# Interface swaps in a nanobody designed against 7,8-dihydroneopterin aldolase

The target was 7,8-dihydroneopterin aldolase from the Bacteroidota/Chlorobiota group.

Target sequence: MDKLTLKGLRFHAPHGYYEEERIEGNDFEVDLVFYADLSEAGRSDDLSQTIDYQKAETAVKNIMEGTSVKLIETLTLRIGEQVFETFPNLQKLEVSVRKMEPPIETKAEYSEVQMTWTR

Starting nanobody: QVQLQESGGGLVQAGGSLRLSCAASGGSLALEDMAWFRQAPGKAREFAAGINWNGGSIDYEDSVKGRFTISRDNAKNTMYLQMNSLKPEDTAVYYCAAAYAVGKDGLGDEDEYVYWGKGTQVTVSS

Predicted structure:
């Protein structure tokens, strides 16, 4: 099964467990991986035959810039449910949300939640 | 999977009132933005009223302002539309719509909603 990836969508947004995180904001990255047969779009060179990932990017942006939440699990779940509904013929979607430089004692590049939707 | 179910439609005389309900189920999280759209016979579907999760942002189409009141009960995951002083031009199928988020000031933007009910008929006789 072919895939289309929109990788590394970047946001600065007021999501986080601690109050100072919600005041100052955190940096996030979002990946979307759409699993579909892409050969018809490739053969026809026809934009209407592929995944309109701009619609998905809009859904991600609205959620990431919307109501502040505490957990990246909540962001990931909202993004996945809304994006998967946007493309009712899509068989599989993977969504990753990374919180960059999480506020833990050990230095880490990010914490990441990845979830999968299957039809 | 999120499902929206409208109820409360029917036949009413001009000047009367109806209260529509939209119950949301099947999602793992509360829907942040909800709206009512309506489609009169032979016309495009149009925005009627929208509301965010805490009621702090509410928007109405001009022709219903002052007559319709949108509200929600988050504990019941239900949105309401109180329709007073109904007119024959309010006759339409009324649809509940929802999203986890719409863009800033986007409550009236049909393209931002992804969850839709099947609609409930409202008929206002003269």
């Amino acid at each position: 099964m072919d895939k289309l990836t929109l990788k590394g969508l970047r946001f600065h947004a007021p999501h986080g467990y601690y109050e100072e995180e919600r005041i100052e904001g955190n940096d996030f990255e979002v990946d979307l991986v759409f699993y579909a047969d892409l050969s018809e779009a490739g053969r026809s060179d026809d934009l209407s035959q592929t995944i309109d990932y701009q619609k998905a990017e809009t859904a991600v942006k609205n959620i990431m810039e919307g109501t502040s939440v505490k957990l990246i699990e909540t962001l990931t779940l909202r993004i996945g449910e809304q994006v998967f509904e946007t493309f009712p013929n899509l068989q599989k979607l993977e969504v990753s949300v990374r919180k960059m430089e999480p506020p833990i004692e050990t230095k880490a590049e990010y914490s990441e939640v990845q979830m999968t939707w299957t039809r | 999977q999120v499902q929206l179910q409208e109820s409360g439609g029917g036949l009413v005389q001009a000047g009367g009132s109806l209260r529509l309900s939209c119950a949301a189920s099947g999602g793992s999280l509360a829907l942040e933005d909800m709206a009512w759209f309506r489609q009169a016979p032979g016309k495009a579907r149009e925005f009627a009223a929208g509301i965010n999760w805490n009621g702090g942002s509410i928007d109405y189409e001009d022709s219903v302002k002052g007559r319709f009141t949108i509200s929600r009960d988050n504990a019941k995951n239900t949105m309401y539309l109180q329709m007073n002083s109904l007119k024959p031009e309010d006759t339409a199928v009324y649809y509940c719509a929802a999203a986890y988020a719409v863009g800033k000031d986007g409550l009236g933007d049909e393209d931002e909603y992804v969850y839709w009910g099947k609609g409930t008929q409202v008929t206002v006789s003269s």

All structures and outcomes described here were computed predictions, not measurements.

## S28G+Y115L

In the starting design, the first reference, binder S28 (CDR1; numbering is sequential along each chain) grazed target L77 and E81, while Y115 (CDR3) rested on target E85. S28G+Y115L left the predicted hold on the target far looser than the reference's. No reliable binding pose emerged, so contacts could not explain the loss, though removing an aromatic ring may have contributed.

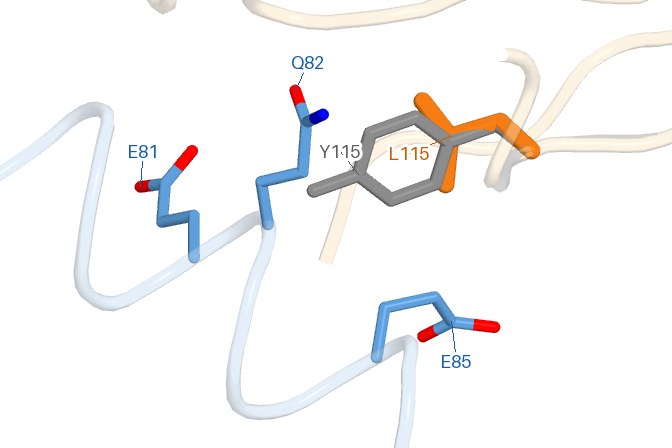
Y115L overlaid on the reference pose, with the old side chain gray, the new one orange and target E81, Q82 and E85 blue. Only one of the repeated predictions is pictured each time, with dashes for its possible hydrogen bonds; the description keeps to bonds found in a majority of the models.

## V114R+Y115E

Binder V114 in CDR3 lay against target Q82 and E85, sharing the latter with its neighbour Y115. With V114R+Y115E, the binder was expected to bind far less avidly than the reference. Its placement was uncertain. Charged side chains may have been poor replacements for these packing surfaces, particularly a glutamate facing acidic target E85.

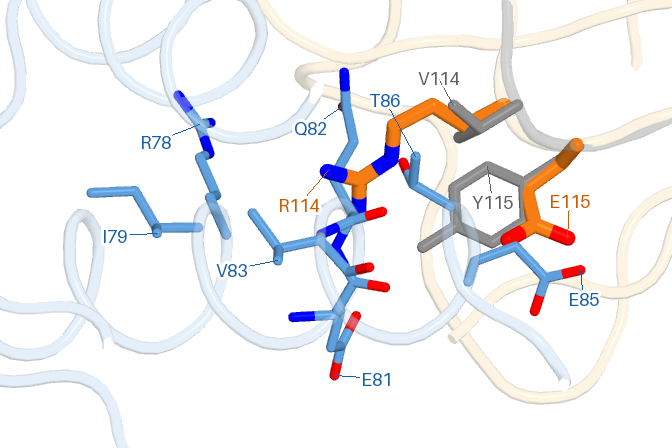
V114R+Y115E overlaid on the reference pose, near target E81, Q82, E85 and T86.

## E32D+V102H

Binder E32 in CDR1 hydrogen-bonded to target T67 and formed a salt bridge with target R78, whereas V102 in CDR3 only brushed target N62. With E32D+V102H, the modelled association seemed to deteriorate sharply. The mutant had no dependable pose. The shorter aspartate may have fallen short of its partners, or the histidine may have crowded the interface.

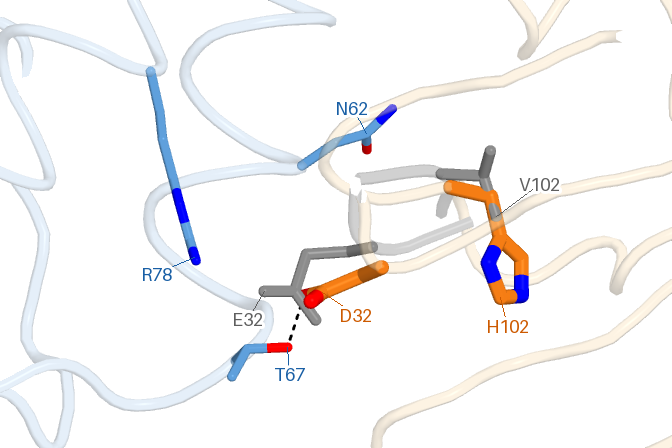
E32D+V102H with target N62, T67 and R78.

## A101L

The small binder residue A101, in CDR3, sat against target N62 and I63. Predicted affinity after A101L stood far below that of the reference. No convincing complex was obtained, which suggested that leucine was too bulky for this spot on the target helix.

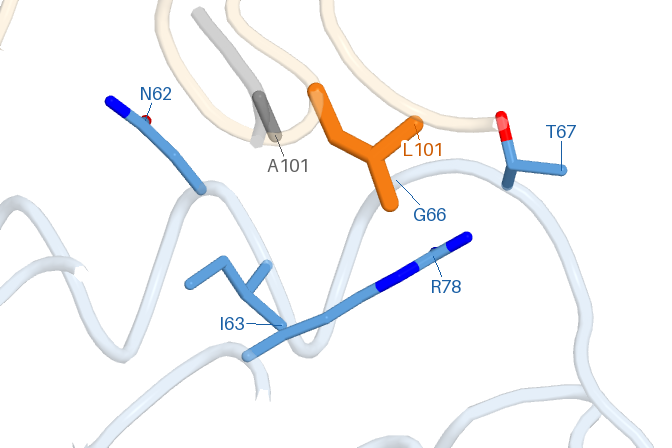
A101L overlaid on the reference pose, near target N62, I63, G66, T67 and R78.

## L29V+G103L

Binder L29 in CDR1 leaned on target L77 and R78, and G103 in CDR3 skimmed target N62. L29V+G103L left the computed grip much looser than the reference's. Without a trustworthy pose, lost reach at position 29 could not be distinguished from added bulk or reduced backbone freedom at 103.

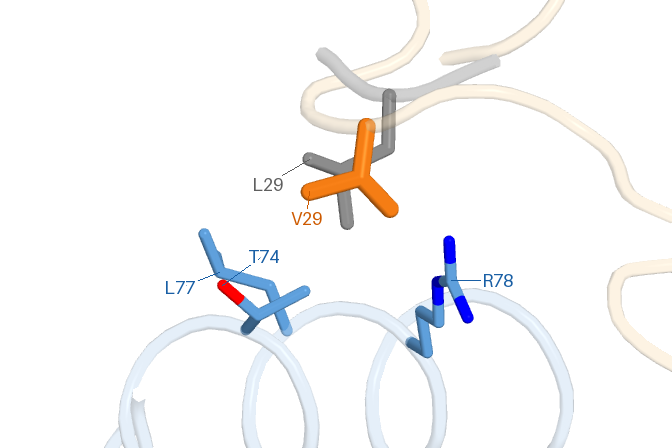
L29V with target T74, L77 and R78.

## L29P+Y115R

This mutant replaced binder L29, which met target L77 and R78, and binder Y115, which met target E85. It was predicted to bind far less avidly than the reference and could not be placed reliably. Proline may have distorted CDR1, and any attraction between the arginine and the target's glutamates was apparently insufficient.

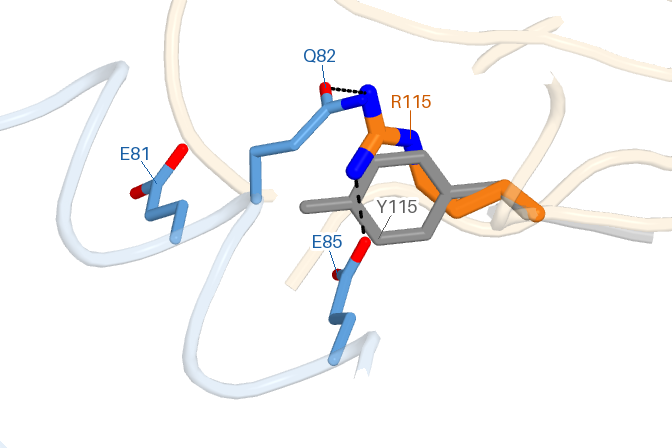
Y115R with target E81, Q82 and E85.

## A99S+Y115F

The reference was still the starting design, in which A99 (CDR3) scarcely reached target Q82 and Y115 lay on target E85. With A99S+Y115F, the predicted association improved greatly, and the mutant became the reference.

S99 hydrogen-bonded to target Q82, and F115 covered target E81 as well as E85. Backbone hydrogen bonds appeared from binder S28 to target E81 and from binder V102 to target N62, and binder V114 reached target T86. Binder A101 lost target I63, and binder E112 lost its bond to target N62. The added hydroxyl probably suited the glutamine's amide, while removing one from the ring may have let it settle along the glutamate side chains. Neither swap could be credited alone.

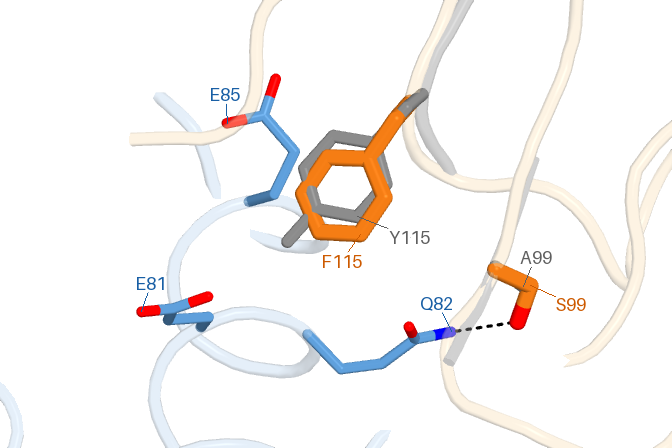
A99S+Y115F with target E81, Q82 and E85.

## S99A+Y100S

Binder S99 bonded to target Q82. Its neighbour Y100 contacted target I63, R78, E81 and Q82, hydrogen-bonding to E81 and, through its backbone, to Q82. Computed affinity after S99A+Y100S stood far below that of the reference, and no credible pose remained. Since the starting design had docked with alanine at 99, losing the large tyrosine was the likelier cause, although both swaps may have mattered.

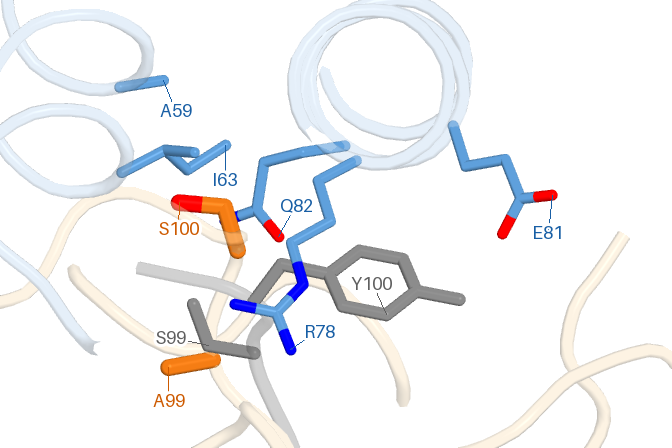
S99A+Y100S overlaid on the reference pose, near target A59, I63, R78, E81 and Q82.

## S28Q

Binder S28 hydrogen-bonded to target E81 through both side chain and backbone. S28Q left the predicted hold about as it was, and the swap was not retained. The glutamine only grazed target L77 and E81, and binder Y100 no longer packed against target Q82. The contacts did not explain why these losses cost so little.

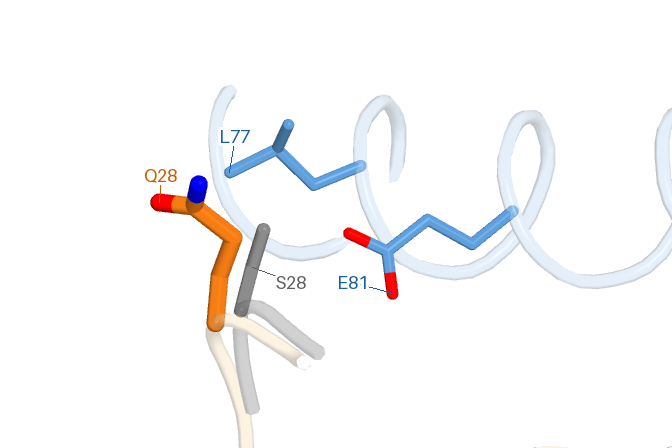
S28Q with target L77 and E81.

## A30G+F115Y

Binder A30 in CDR1 made marginal contact with target R78, while F115 lay across target E81 and E85. With A30G+F115Y, the binder was expected to bind much less avidly than the reference. Its pose was unresolved. The restored hydroxyl may have disturbed the ring's fit, but an effect of the glycine could not be excluded.

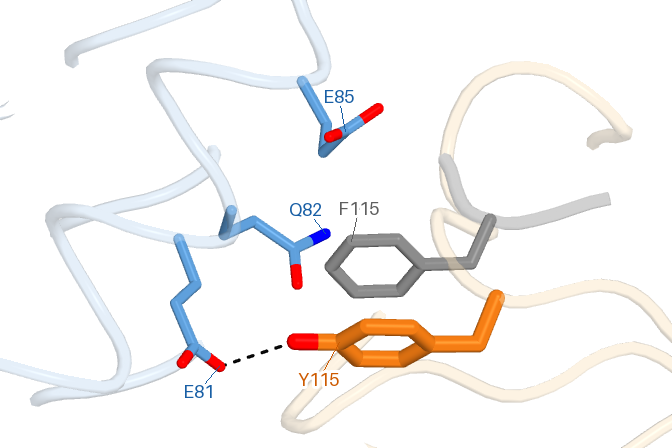
F115Y with target E81, Q82 and E85.

## E32G+S99G

Binder E32 hydrogen-bonded to the backbone and side chain of target T67, and binder S99 to target Q82. With E32G+S99G, the modelled association seemed to deteriorate severely, leaving no well-defined complex. Glycine can make none of these side-chain bonds, and it may also have slackened both loops.

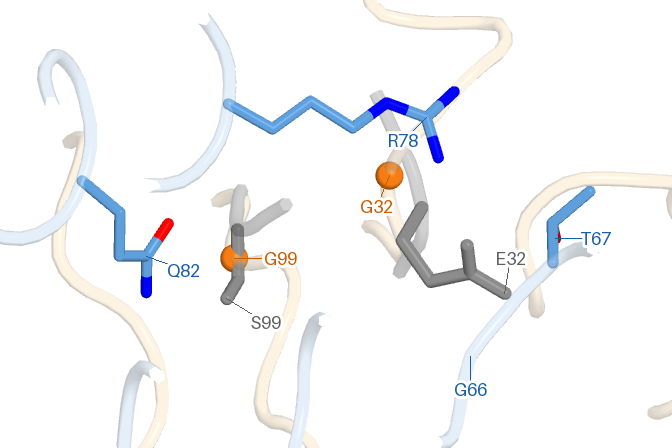
E32G+S99G overlaid on the reference pose, near target G66, T67, R78 and Q82.

## S28Q+A30G

Both swaps fell in CDR1, where S28 bonded to target E81 and A30 brushed target R78. Predicted affinity after S28Q+A30G stood far above that of the reference, and both were carried forward.

Q28 now lay along target T74, L77 and R78, hydrogen-bonding to R78 while keeping the backbone bond to target E81. Binder Q1 gained a bond to the backbone of that glutamate, and G30 still hardly met target R78. Because S28Q alone had been neutral, the gain required the glycine, whose flexibility probably let the glutamine reach the helix. Glycine was no guarantee, however, as A30G+F115Y had shown.

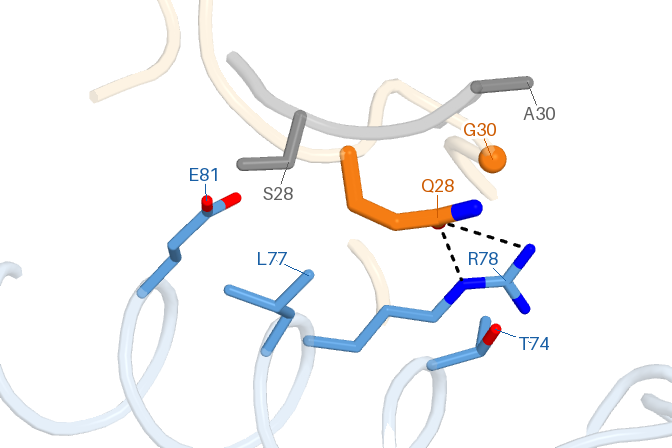
S28Q+A30G with target T74, L77, R78 and E81.

## L31F

Binder L31 in CDR1 had no persistent contact with the target. L31F left the computed hold tighter, and this mutant became the reference. F31 made no lasting contact either, but binder W53 (CDR2) gained a hydrogen bond to target T67 and binder F115 reached target Q82, while binder Q1 lost its bonds to target E81 and E85. The benefit was presumably indirect, perhaps through firmer packing among the binder's loops.

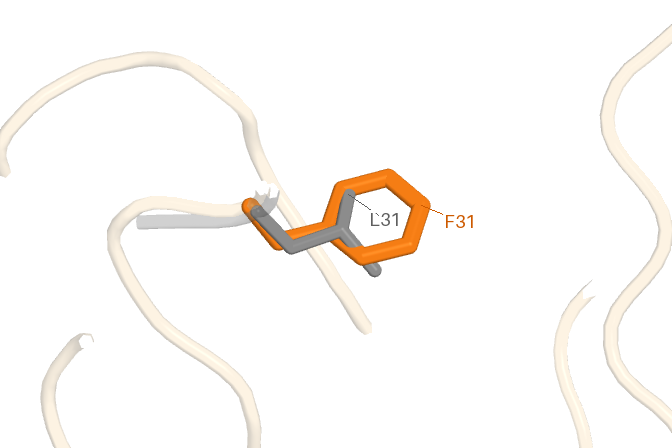
L31F, with no target residue near enough to be drawn.

## Q28S+F115Y

Binder Q28 engaged target T74, L77, R78 and E81, and binder F115 spanned target E81, Q82 and E85. With both returned to their starting residues, the binder was predicted to bind far less avidly than the reference. S28 touched target L77 and bonded to E81 but lost T74 and R78. Y115 gained a bond to the backbone of target E81 but lost Q82. The new hydrogen bonds apparently did not repay the lost packing, though each swap's share was unknown.

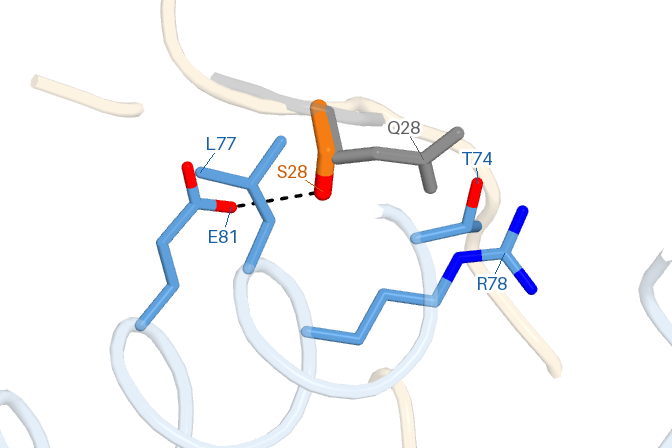
Q28S with target T74, L77, R78 and E81.

## Q28L+A101T

Binder Q28 lay on target T74, L77 and R78 and bonded to R78 and E81, while binder A101 touched target N62. With Q28L+A101T, the predicted association deteriorated markedly, and the reference was kept.

L28 made no stable contact, although binder L29 now met target L77 and bonded through its backbone to target R78. T101 contacted target A59, N62, I63 and Q82, yet binder V102 lost its backbone bond to target N62 and binder F115 lost target Q82. Binder K104 no longer lay near the like-charged target K61. Leucine probably forfeited a polar anchor, and threonine may have displaced CDR3, but the two effects were not separated.

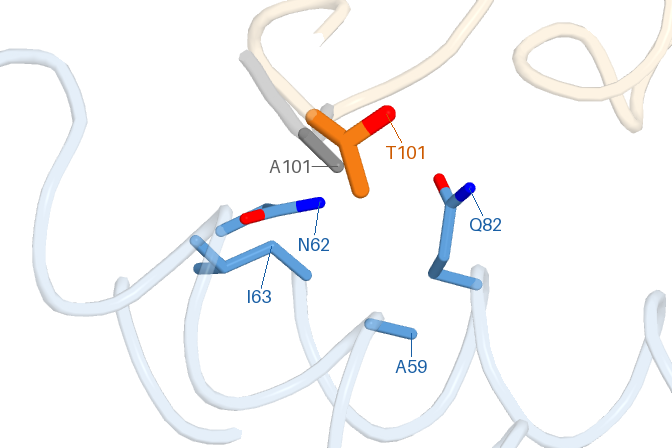
A101T with target A59, N62, I63 and Q82.

## The design carrying S28Q+A30G+L31F+A99S+Y115F

The best design overall combined these five swaps. Its interface was confidently modelled, and it was predicted to bind far better than the start.

Final sequence: QVQLQESGGGLVQAGGSLRLSCAASGGQLGFEDMAWFRQAPGKAREFAAGINWNGGSIDYEDSVKGRFTISRDNAKNTMYLQMNSLKPEDTAVYYCAASYAVGKDGLGDEDEYVFWGKGTQVTVSS

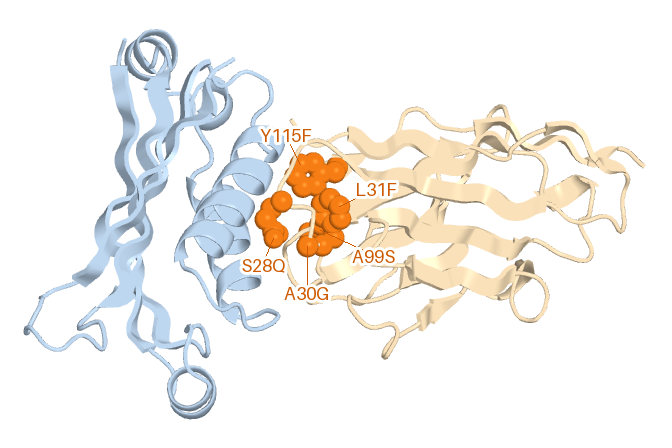
The final complex, with the target pale blue, the binder pale orange and the side chains that differ from the start as orange spheres.

The predictions favoured a binder that covered the target's helical face from T74 to E85 while holding target N62 and T67. In CDR3, this meant tyrosine at 100, a small hydrogen-bonding serine at 99, and nonpolar valine and phenylalanine at 114 and 115. A small alanine at 101 accompanied the backbone bond from binder V102 to target N62, and binder K104 formed a salt bridge with target E65 despite lying near target K61.

In CDR1, the predictions favoured a long, polar glutamine at 28 together with glycine at 30, phenylalanine as indirect support at 31, and glutamate at 32, which joined binder W53 in bonding to target T67. They disfavoured leucine at 101. On the weaker evidence of paired swaps, they also disfavoured charges at 114 and 115, leucine or tyrosine at 115, leucine at 28 or 103, histidine at 102, valine or proline at 29, and shorter side chains at 32, 99 and 100.